Fitting a nanobody to a YceI-like protein

The site on this target poses a mixed chemical problem. Its exposed strands and neighbouring loops set greasy side chains among amides, acids and bases, so a binder has to cover hydrophobic surface without stranding polar groups. The target is a lipid/polyisoprenoid-binding YceI-like domain-containing protein from the Bacteroidota/Chlorobiota group. Every structure and every change in binding described here is a computational prediction, unconfirmed by measurement.

Target sequence: MKVKFWKTIVLLMFFSAFTFAQTTFSSNASDTRNQATFESNAPLEDIVGVSNKLNSNITLNLNDITSSPKGNVKVELGAMKTGIDLRDQHLRSANWLNTEKYPHAEFELTEISDASSKNLSDTKPVKATAKGKLSIHGVTKEISAPVELTYYKETDQTKARVAGNLLKVSAGFTIKLSDYKISIPSMVAGKVDETIKVSVNFIASDSK

Starting nanobody: EVQLVESGGGLVQAGGSLRLSCVASGITVSSRNMAWYRQPPGNERDWVATIIKSTIIYADSVKGRFTVSRDNAKNTLYLQMNSLEPEDTATYYCWDPKEYIWGQGTLVTVSS

Folding the sequences together gives this model.
């Protein structure tokens, strides 16, 4: 009797200890302040592109960001602009991104490691490595990217800009076009770099 | 500490021109990705243009009418606005996406 009751109490106490103090932050593509950029630096030409259409959903334990992080970041590739309309049209075409079939670049967060601090304190940046799955052009690859995370508690001043507690995210990484089955045509060899620099900057809110 | 200060707004007739200035401190404008945004009265902020290195990318609504430039000696970003229409009436903001900050804005009113 006592042993069975004791085991039951211990199991319930351990089960309660696994409840996560997790916070979900989101951003919507209607907030055009958020940006994803790419940069191709080739011998004959530099190309820079921007999309302001970014959705995010990030779930973190603010006391330990390495504990079961989850997230999804989705960038609309059809909204990408490079400053030349004809080039934007070519980038959307089947020969490049084929945005009619593959409208988004999508990152699924699976792990945060190498954090400068496990907890996100108000206004204090944390540097870490974000690991996850990046899907572009129908191809999914695992990547690691350095990221900077800053948490902001809501104040009267921050509420005027974005309601809720905020997560500011800054990330940069590189990709190779061939890894995503995007071939550089011989006609533009030397004008497009196989290695593309990607930068992502957004703010997400825990407000519903 | 980064600060952005917009100026040059005012009242202008449709078809007119204005040049807005954004003076930066705490960053070097020539080495930063910067943007212009505007907020029409009673509406959300709209993207106007982004400058990354020497490349300038415009929203479709302002292409051909607005020009972004910078003066590195003055650490200043400019927005030259030509052929202004009443729909361009807004508070204009300079934006640093990395620091996620605006200036205080400068009001442009375009009368018909």
């Amino acid at each position: 009797m006592k042993v069975k009751f004791w085991k039951t109490i211990v199991l319930l106490m351990f089960f309660s200890a696994f409840t996560f103090a997790q916070t979900t932050f989101s951003s919507n593509a209607s907030d055009t302040r958020n940006q994803a950029t790419f940069e191709s630096n080739a011998p004959l030409e530099d190309i820079v592109g921007v999309s302001n259409k970014l959705n995010s959903n990030i779930t973190l334990n603010l006391n330990d960001i390495t504990s079961s992080p989850k997230g999804n970041v989705k960038v609309e590739l059809g909204a990408m602009k490079t400053g030349i309309d004809l080039r934007d049209q070519h980038l959307r075409s089947a020969n490049w991104l084929n945005t009619e079939k593959y409208p988004h670049a999508e990152f699924e967060l699976t792990e945060i490691s190498d954090a400068s601090s496990k907890n996100l304190s108000d206004t204090k940046p944390v540097k870490a490595t974000a690991k996850g799955k990046l899907s572009i052009h129908g191809v999914t690859k695992e990547i690691s990217a350095p990221v900077e995370l800053t948490y902001y508690k809501e104040t009267d001043q921050t509420k005027a800009r974005v309601a809720g507690n905020l997560l500011k995210v800054s990330a940069g990484f590189t990709i190779k076009l061939s890894d995503y089955k995007i071939s550089i045509p011989s006609m533009v060899a030397g004008k497009v770099d196989e290695t593309i620099k990607v930068s992502v900057n957004f703010i997400a809110s825990d407000s519903k | 500490e980064v600060q952005l200060v917009e100026s040059g707004g005012g009242l202008v007739q449709a078809g007119g021109s204005l040049r807005l200035s954004c003076v930066a401190s705490g960053i070097t404008v020539s080495s930063r990705n910067m943007a212009w945004y505007r907020q029409p009265p009673g509406n959300e902020r709209d993207w106007v243009a982004t400058i990354i290195k020497s490349t300038i990318i415009y929203a479709d609504s302002v292409k051909g009418r607005f020009t972004v430039s910078r003066d590195n000696a003055k650490n200043t970003l400019y927005l030259q606005m030509n052929s202004l229409e009443p729909e361009d009436t807004a508070t204009y903001y300079c934006w640093d996406p990395k620091e996620y900050i605006w200036g205080q804005g400068t009001l442009v009113t375009v009368s018909s």

Numbering runs sequentially along each chain, not by an antibody scheme. Every swap is in the binder, and each step is made on the current lead, the best design so far.

After p.Lys53Gly, does the binder hold the target more or less avidly? Result: much less avidly, the prediction suggests. In CDR2, Lys53 lies against target Glu39 and forms a salt bridge with it. Glycine removes both the reach and the charge, and the variant has no reliable pose. The starting design stays in front.

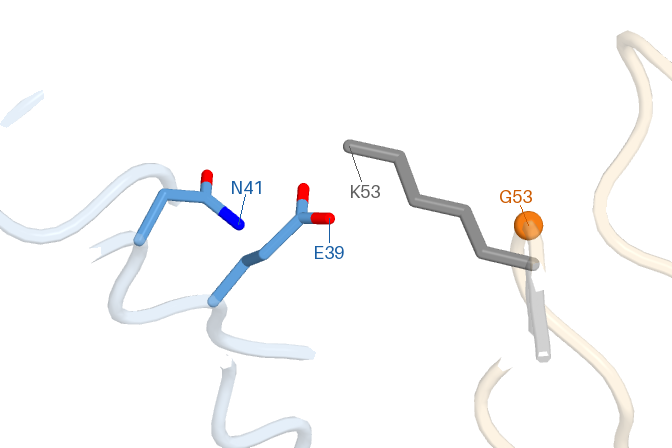
p.Lys53Gly near target Glu39 and Asn41, with the old side chain gray, the new one orange and target residues blue. Throughout, dashed lines are the polar contacts of just the one model drawn; some don't hold up in repeat predictions, and the text doesn't count them.

What is p.Glu99His likely to do to binding? Result: diminish it, by prediction. CDR3's Glu99 only grazes target Lys168, yet with histidine the complex is no longer confidently placed. Losing an acid near a lysine may matter, but so faint a contact explains little. The swap is dropped.

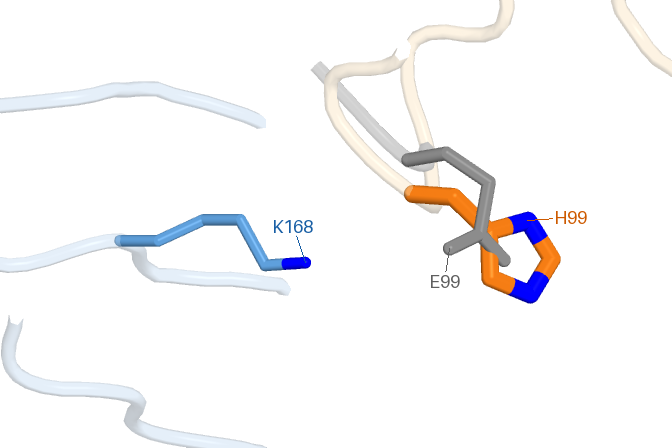
p.Glu99His near target Lys168.

Does p.Thr50Asn/p.Ile57Gln/p.Pro97Thr bind more tightly or more loosely than the current lead? Result: far more loosely, as modelled. In CDR2, Thr50 hydrogen-bonds to target Gln35, and Ile57 rests on target Val50, Lys81 and Thr82. CDR3's Pro97 also leans on Gln35. The variant has no dependable pose and is discarded, with no way to apportion blame.

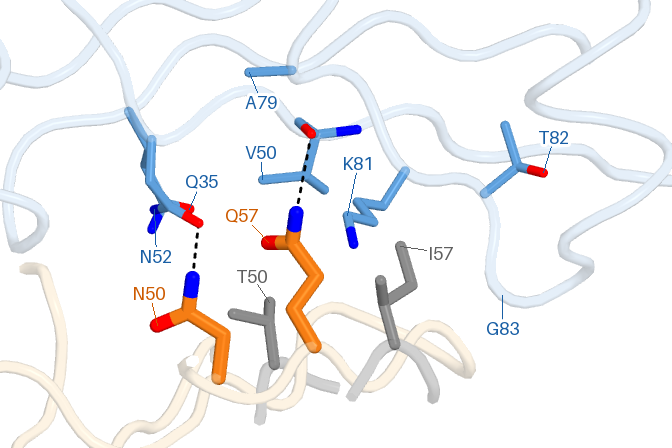
p.Ile57Gln and p.Thr50Asn, with target residues including Gln35, Val50, Lys81 and Thr82.

With p.Pro97Gly/p.Glu99Tyr/p.Tyr100Lys, is binding more or less avid? Result: much less avid, it seems from the model. These CDR3 swaps remove a rigid proline, an acid and Tyr100, which hydrogen-bonds to target Asn34 and covers target Phe202 and Ile203. No convincing pose emerges. A floppier loop or a new lysine near target Lys168 could contribute, and the lead stands.

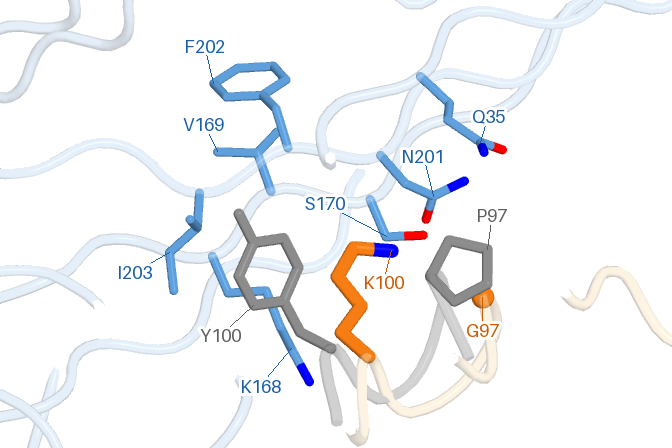
p.Tyr100Lys and p.Pro97Gly laid onto the earlier design's pose, near target Gln35, Lys168, Phe202 and Ile203.

What should p.Ile57Asn do to binding? Result: it is predicted to diminish it sharply. Here position 57 changes alone, and the pose becomes uncertain. A short polar amide is probably a poor substitute for isoleucine against target Val50 and the carbon-rich parts of Lys81 and Thr82. Isoleucine stays.

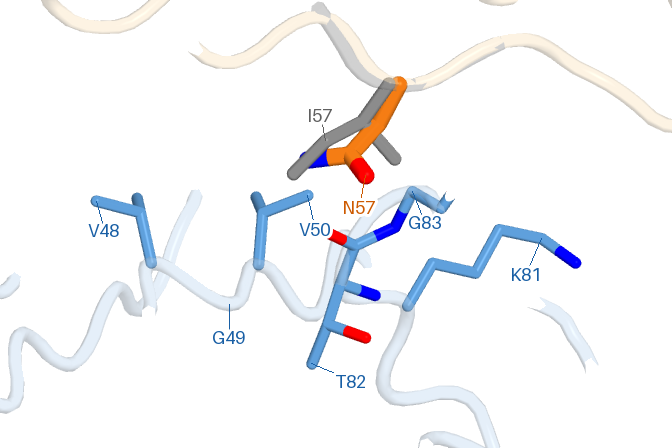
p.Ile57Asn laid onto the earlier design's pose, near target Val50, Lys81 and Thr82.

Is p.Ile57Pro a tighter or looser binder than the current lead? Result: far looser in the computation, again without a trustworthy pose. Proline is nonpolar, but its ring folds back onto the backbone and removes an amide hydrogen. It may fall short of the same target patch or distort CDR2, and it is not kept.

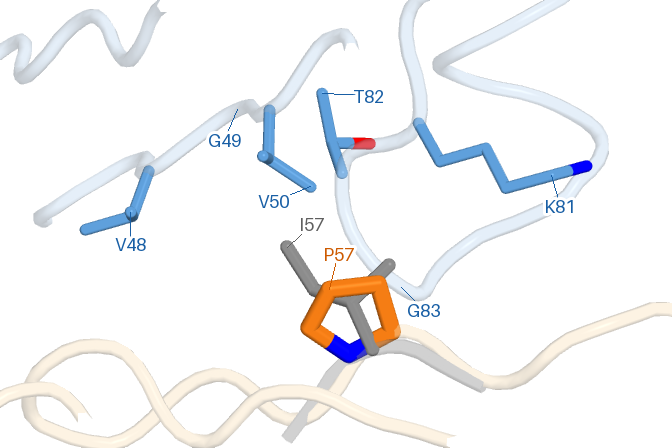
p.Ile57Pro laid onto the earlier design's pose, near target Val50, Lys81 and Thr82.

After p.Tyr58Gly, does the binder hold on more or less avidly? Result: more avidly, the model suggests. CDR2's Tyr58 barely brushes target Lys81, and glycine does the same. Next door, however, binder Ile57 gains contact with target Val48. Removing the ring may let this stretch settle closer, though that is an inference. The variant becomes the current lead.

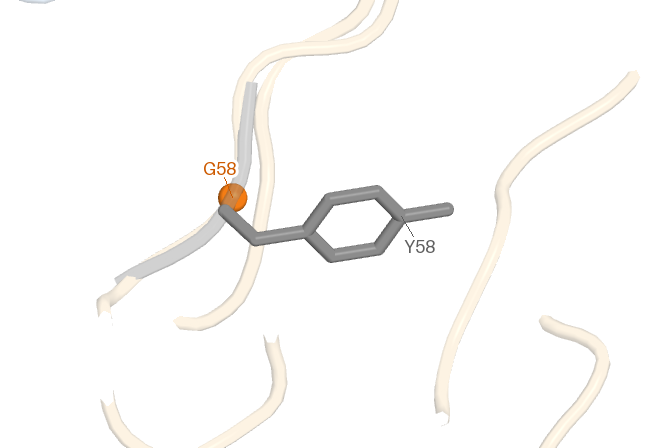
p.Tyr58Gly, with no target residue close enough to be drawn.

What is p.Asn33Ala/p.Ile52Tyr/p.Tyr100Val likely to do? Result: greatly diminish predicted binding. Position 33 in CDR1 stays marginal. CDR2's Ile52 sits on target Thr37 and Val48, whereas tyrosine trades Thr37 for a hydrogen bond to Glu39. In this lead, Tyr100 bonds to target Asp31 and lies on Arg33 and Ile203; valine instead meets Tyr152 and Lys168. Binder Trp47 also loses target Asn52 and Lys81. Fresh contacts elsewhere apparently fail to compensate, and the set is dropped.

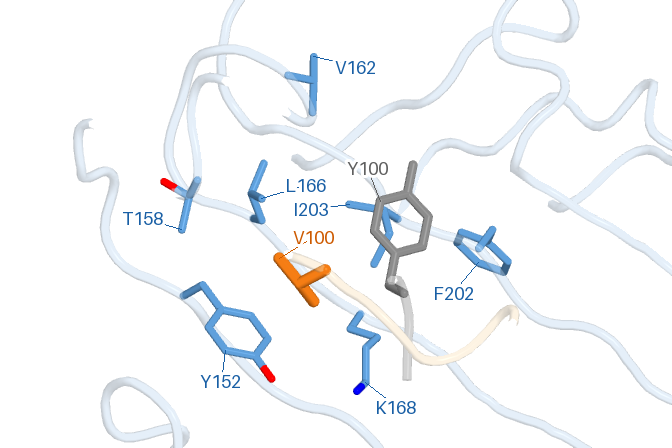
p.Tyr100Val, with target residues including Tyr152, Lys168, Phe202 and Ile203.

Does p.Thr50Asn alone bind more tightly or more loosely than the current lead? Result: more tightly, by prediction. In this lead Thr50 scarcely reaches target Gln35. Asparagine extends further and makes a hydrogen bond, plausibly because two amides offer each other both donors and acceptors. Binder Asn33 now bonds to Gln35 too, though binder Trp47 loses target Asn52. The swap is carried forward, despite belonging to an earlier losing trio.

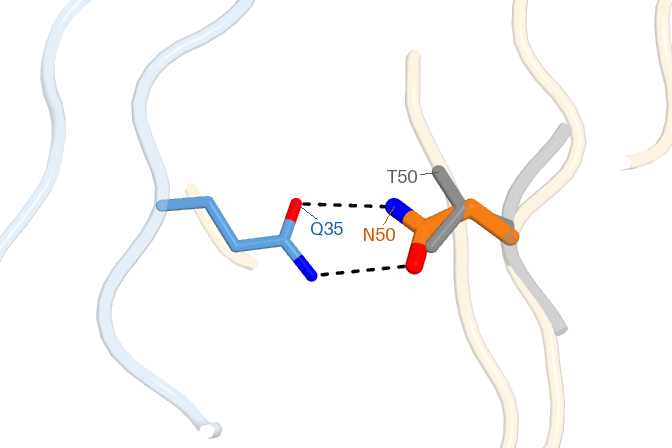
p.Thr50Asn beside target Gln35.

After p.Ile57Thr, is binding more or less avid? Result: much less avid, as computed. Isoleucine now spans target Val48, Gly49, Val50, Lys81 and Thr82. Threonine keeps the last three and hydrogen-bonds to the Val48 backbone, but no longer lies against Val48 or Gly49. The new bond seems a poor trade for nonpolar coverage. Binder Lys53 also ends up near the like-charged target Lys197. The lead is unchanged.

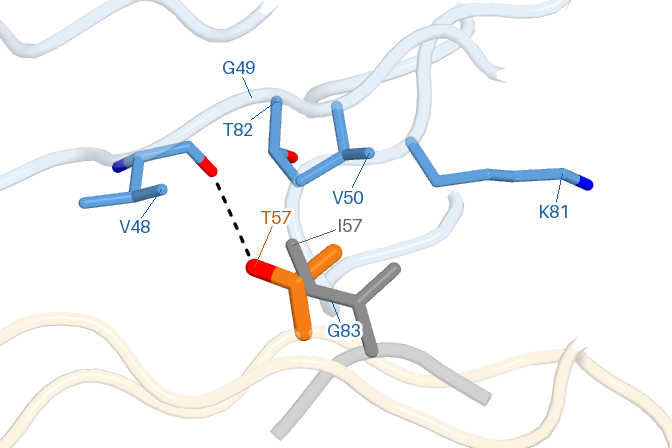
p.Ile57Thr near target Val48, Gly49, Val50, Lys81 and Thr82.

What is p.Ile101Val likely to do to binding? Result: likely nothing, according to the model. Both side chains at this CDR3 position only skim target Arg161, so trimming a carbon has little to disturb. The lead keeps isoleucine.

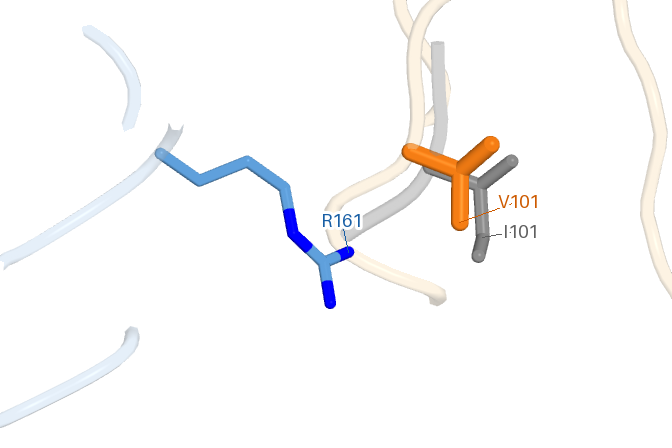
p.Ile101Val near target Arg161.

Does p.Arg32Lys/p.Ile57Met/p.Trp95Tyr bind more tightly or more loosely than the current lead? Result: more tightly, as modelled. Position 32 in CDR1 has no lasting target contact either way. Methionine, nonpolar and flexible, covers the same target residues as isoleucine. In CDR3, Trp95 lies against target Arg33, which the smaller tyrosine hardly touches.

The framework also shifts: binder Glu44 gains a salt bridge to target Arg33, binder Arg45 loses its like-charge encounter with that arginine, and binder Asp46 and the Trp47 backbone bond to target Thr32. These gains may outweigh the lost links from binder Asn33 to target Gln35 and binder Glu99 to target Lys168. No single swap can claim the credit, and all three enter the lead.

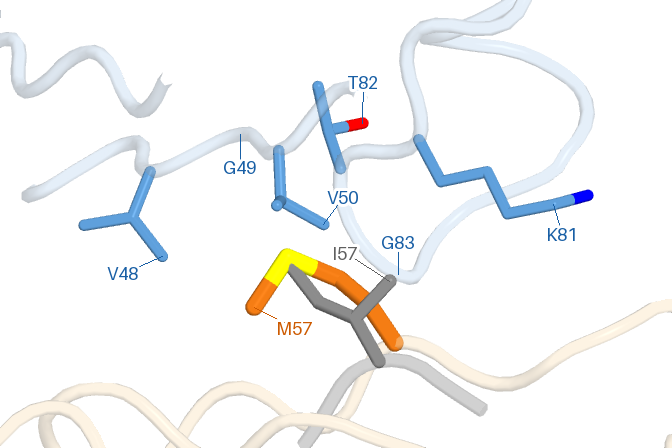
p.Ile57Met near target Val48, Gly49, Val50, Lys81 and Thr82.

After p.Lys53Tyr, is the binder more or less avid? Result: apparently neither; predicted binding looks unchanged. Lys53 now makes salt bridges with target Glu39 and Asp46. Tyrosine gives those up but hydrogen-bonds to Glu39 and rests against Glu39 and Val48. Set beside the glycine result, this suggests that reaching Glu39 with a polar tip matters more than charge itself. Lysine stays.

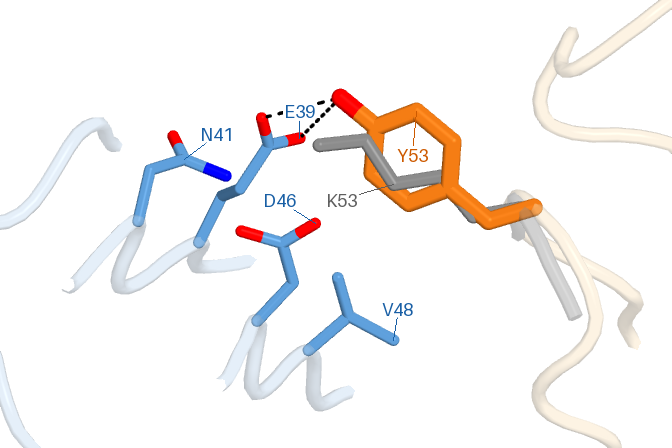
p.Lys53Tyr near target Glu39, Asn41, Asp46 and Val48.

What should p.Asn50Ile/p.Ile52Pro/p.Tyr100Phe do to binding? Result: diminish it greatly, the prediction says. Isoleucine cannot replace Asn50's bond to target Gln35, and proline may disturb Ile52's seat on target Thr37 and Val48. Phenylalanine lacks the hydroxyl of Tyr100, a residue now hydrogen-bonded to target Ser170, Asn201 and the backbones of Val169 and Phe202. With no credible pose, the effects cannot be separated. None is kept.

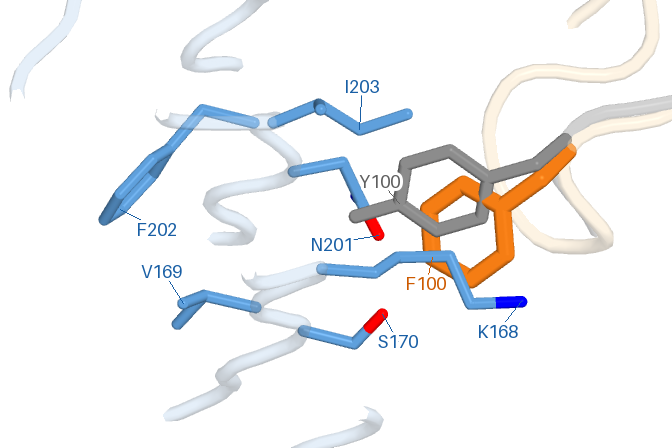
p.Tyr100Phe laid onto the earlier design's pose, near target Val169, Ser170, Asn201 and Phe202.

Is p.Met57Val/p.Lys98Asp/p.Tyr100Asp tighter or looser than the current lead? Result: far looser, by computation. The shorter Val57 loses target Val48 and Gly49. CDR3's Lys98 only brushes target Ser170 and Asn201, and aspartate makes no stable contact. Asp100 gains a salt bridge with target Lys168, but forfeits the tyrosine's hydrogen bonds and its contact with Asn201 and Ile203. That charge pair seems too little to offset the combined losses, and the lead holds.

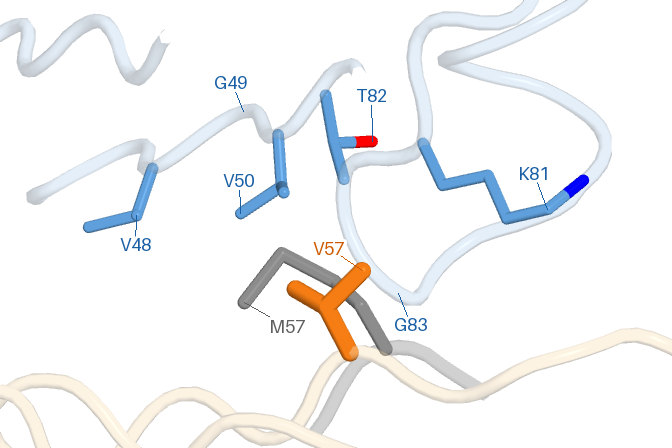
p.Met57Val near target Val48, Gly49, Val50, Lys81 and Thr82.

After p.Lys53Ile/p.Tyr95Gln/p.Tyr100Phe, is binding more or less avid? Result: much less avid, it seems from the model. Ile53 touches target Asp46 but cannot form salt bridges, and Gln95 loses a slight contact with target Arg33. Phe100 lies against target Lys168, Asn201, Phe202 and Ile203 without the tyrosine's hydrogen bonds. Stripping polar tips from positions 53 and 100 is a plausible cause, though neither is isolated. The set is dropped.

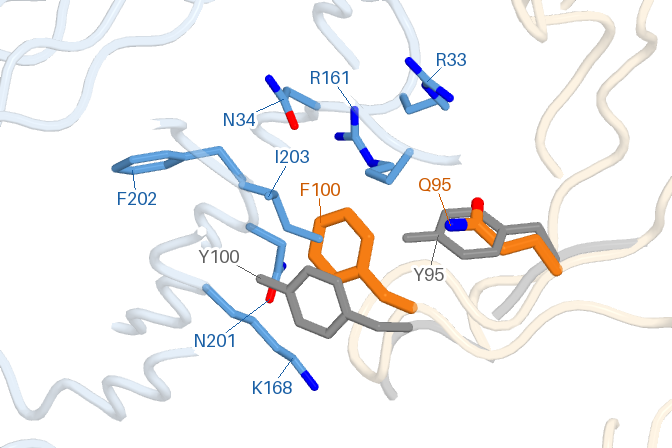
p.Tyr100Phe and p.Tyr95Gln, with target residues including Arg33, Lys168, Asn201 and Ile203.

What is p.Met57Tyr likely to do to binding? Result: diminish it sharply, by prediction. Methionine's contacts with target Val48, Gly49, Val50, Lys81 and Thr82 give way to an uncertain pose. A broad, rigid ring may not fit where a slimmer aliphatic chain does. Methionine stays.

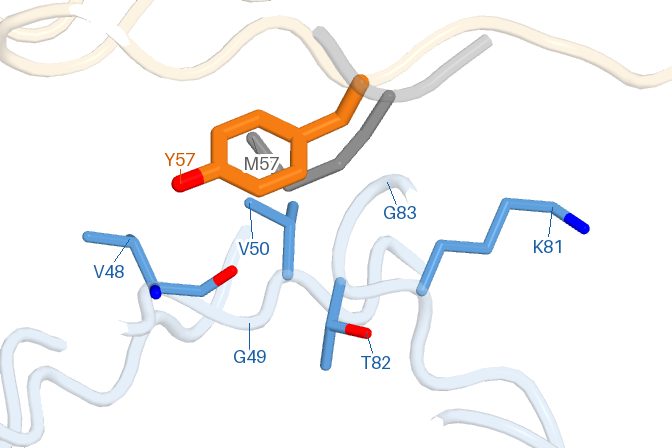
p.Met57Tyr near target Val48, Gly49, Val50, Lys81 and Thr82.

The best design overall is therefore p.Arg32Lys/p.Thr50Asn/p.Ile57Met/p.Tyr58Gly/p.Trp95Tyr. It is predicted to bind far better than the start, with a confidently modelled interface.

Final nanobody: EVQLVESGGGLVQAGGSLRLSCVASGITVSSKNMAWYRQPPGNERDWVANIIKSTIMGADSVKGRFTVSRDNAKNTLYLQMNSLEPEDTATYYCYDPKEYIWGQGTLVTVSS

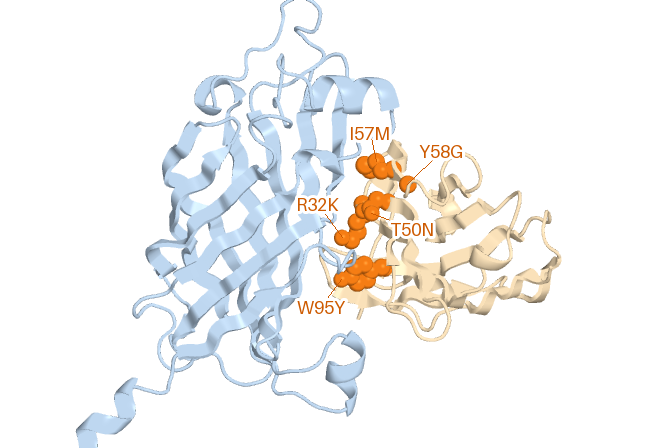
The whole final complex, with the target pale blue, the binder pale orange and side chains that differ from the start as orange spheres.

So what does this target want? The predictions favor isoleucine or methionine at binder position 57, spread over target Val48, Gly49, Val50, Lys81 and Thr82, with glycine beside it at 58. They favor asparagine at 50 for target Gln35, and a long, polar-tipped lysine or tyrosine at 53 for target Glu39. Binder Ile52, Pro97 and Tyr100 look worth keeping, the tyrosine for both its ring and its hydrogen bonds around target Asn201, although these three were only changed alongside other swaps.

The modelled framework carries part of the interface too. Binder Tyr37, Glu44 through Trp47, and Trp102 gather around target Thr32 and Arg33, while binder Asp60 and Lys63 pair with target Lys81 and Asp85. The predictions argue against short polar residues, proline or tyrosine at 57, glycine at 53 and histidine at 99, and against giving up broad nonpolar contact for an isolated polar bond.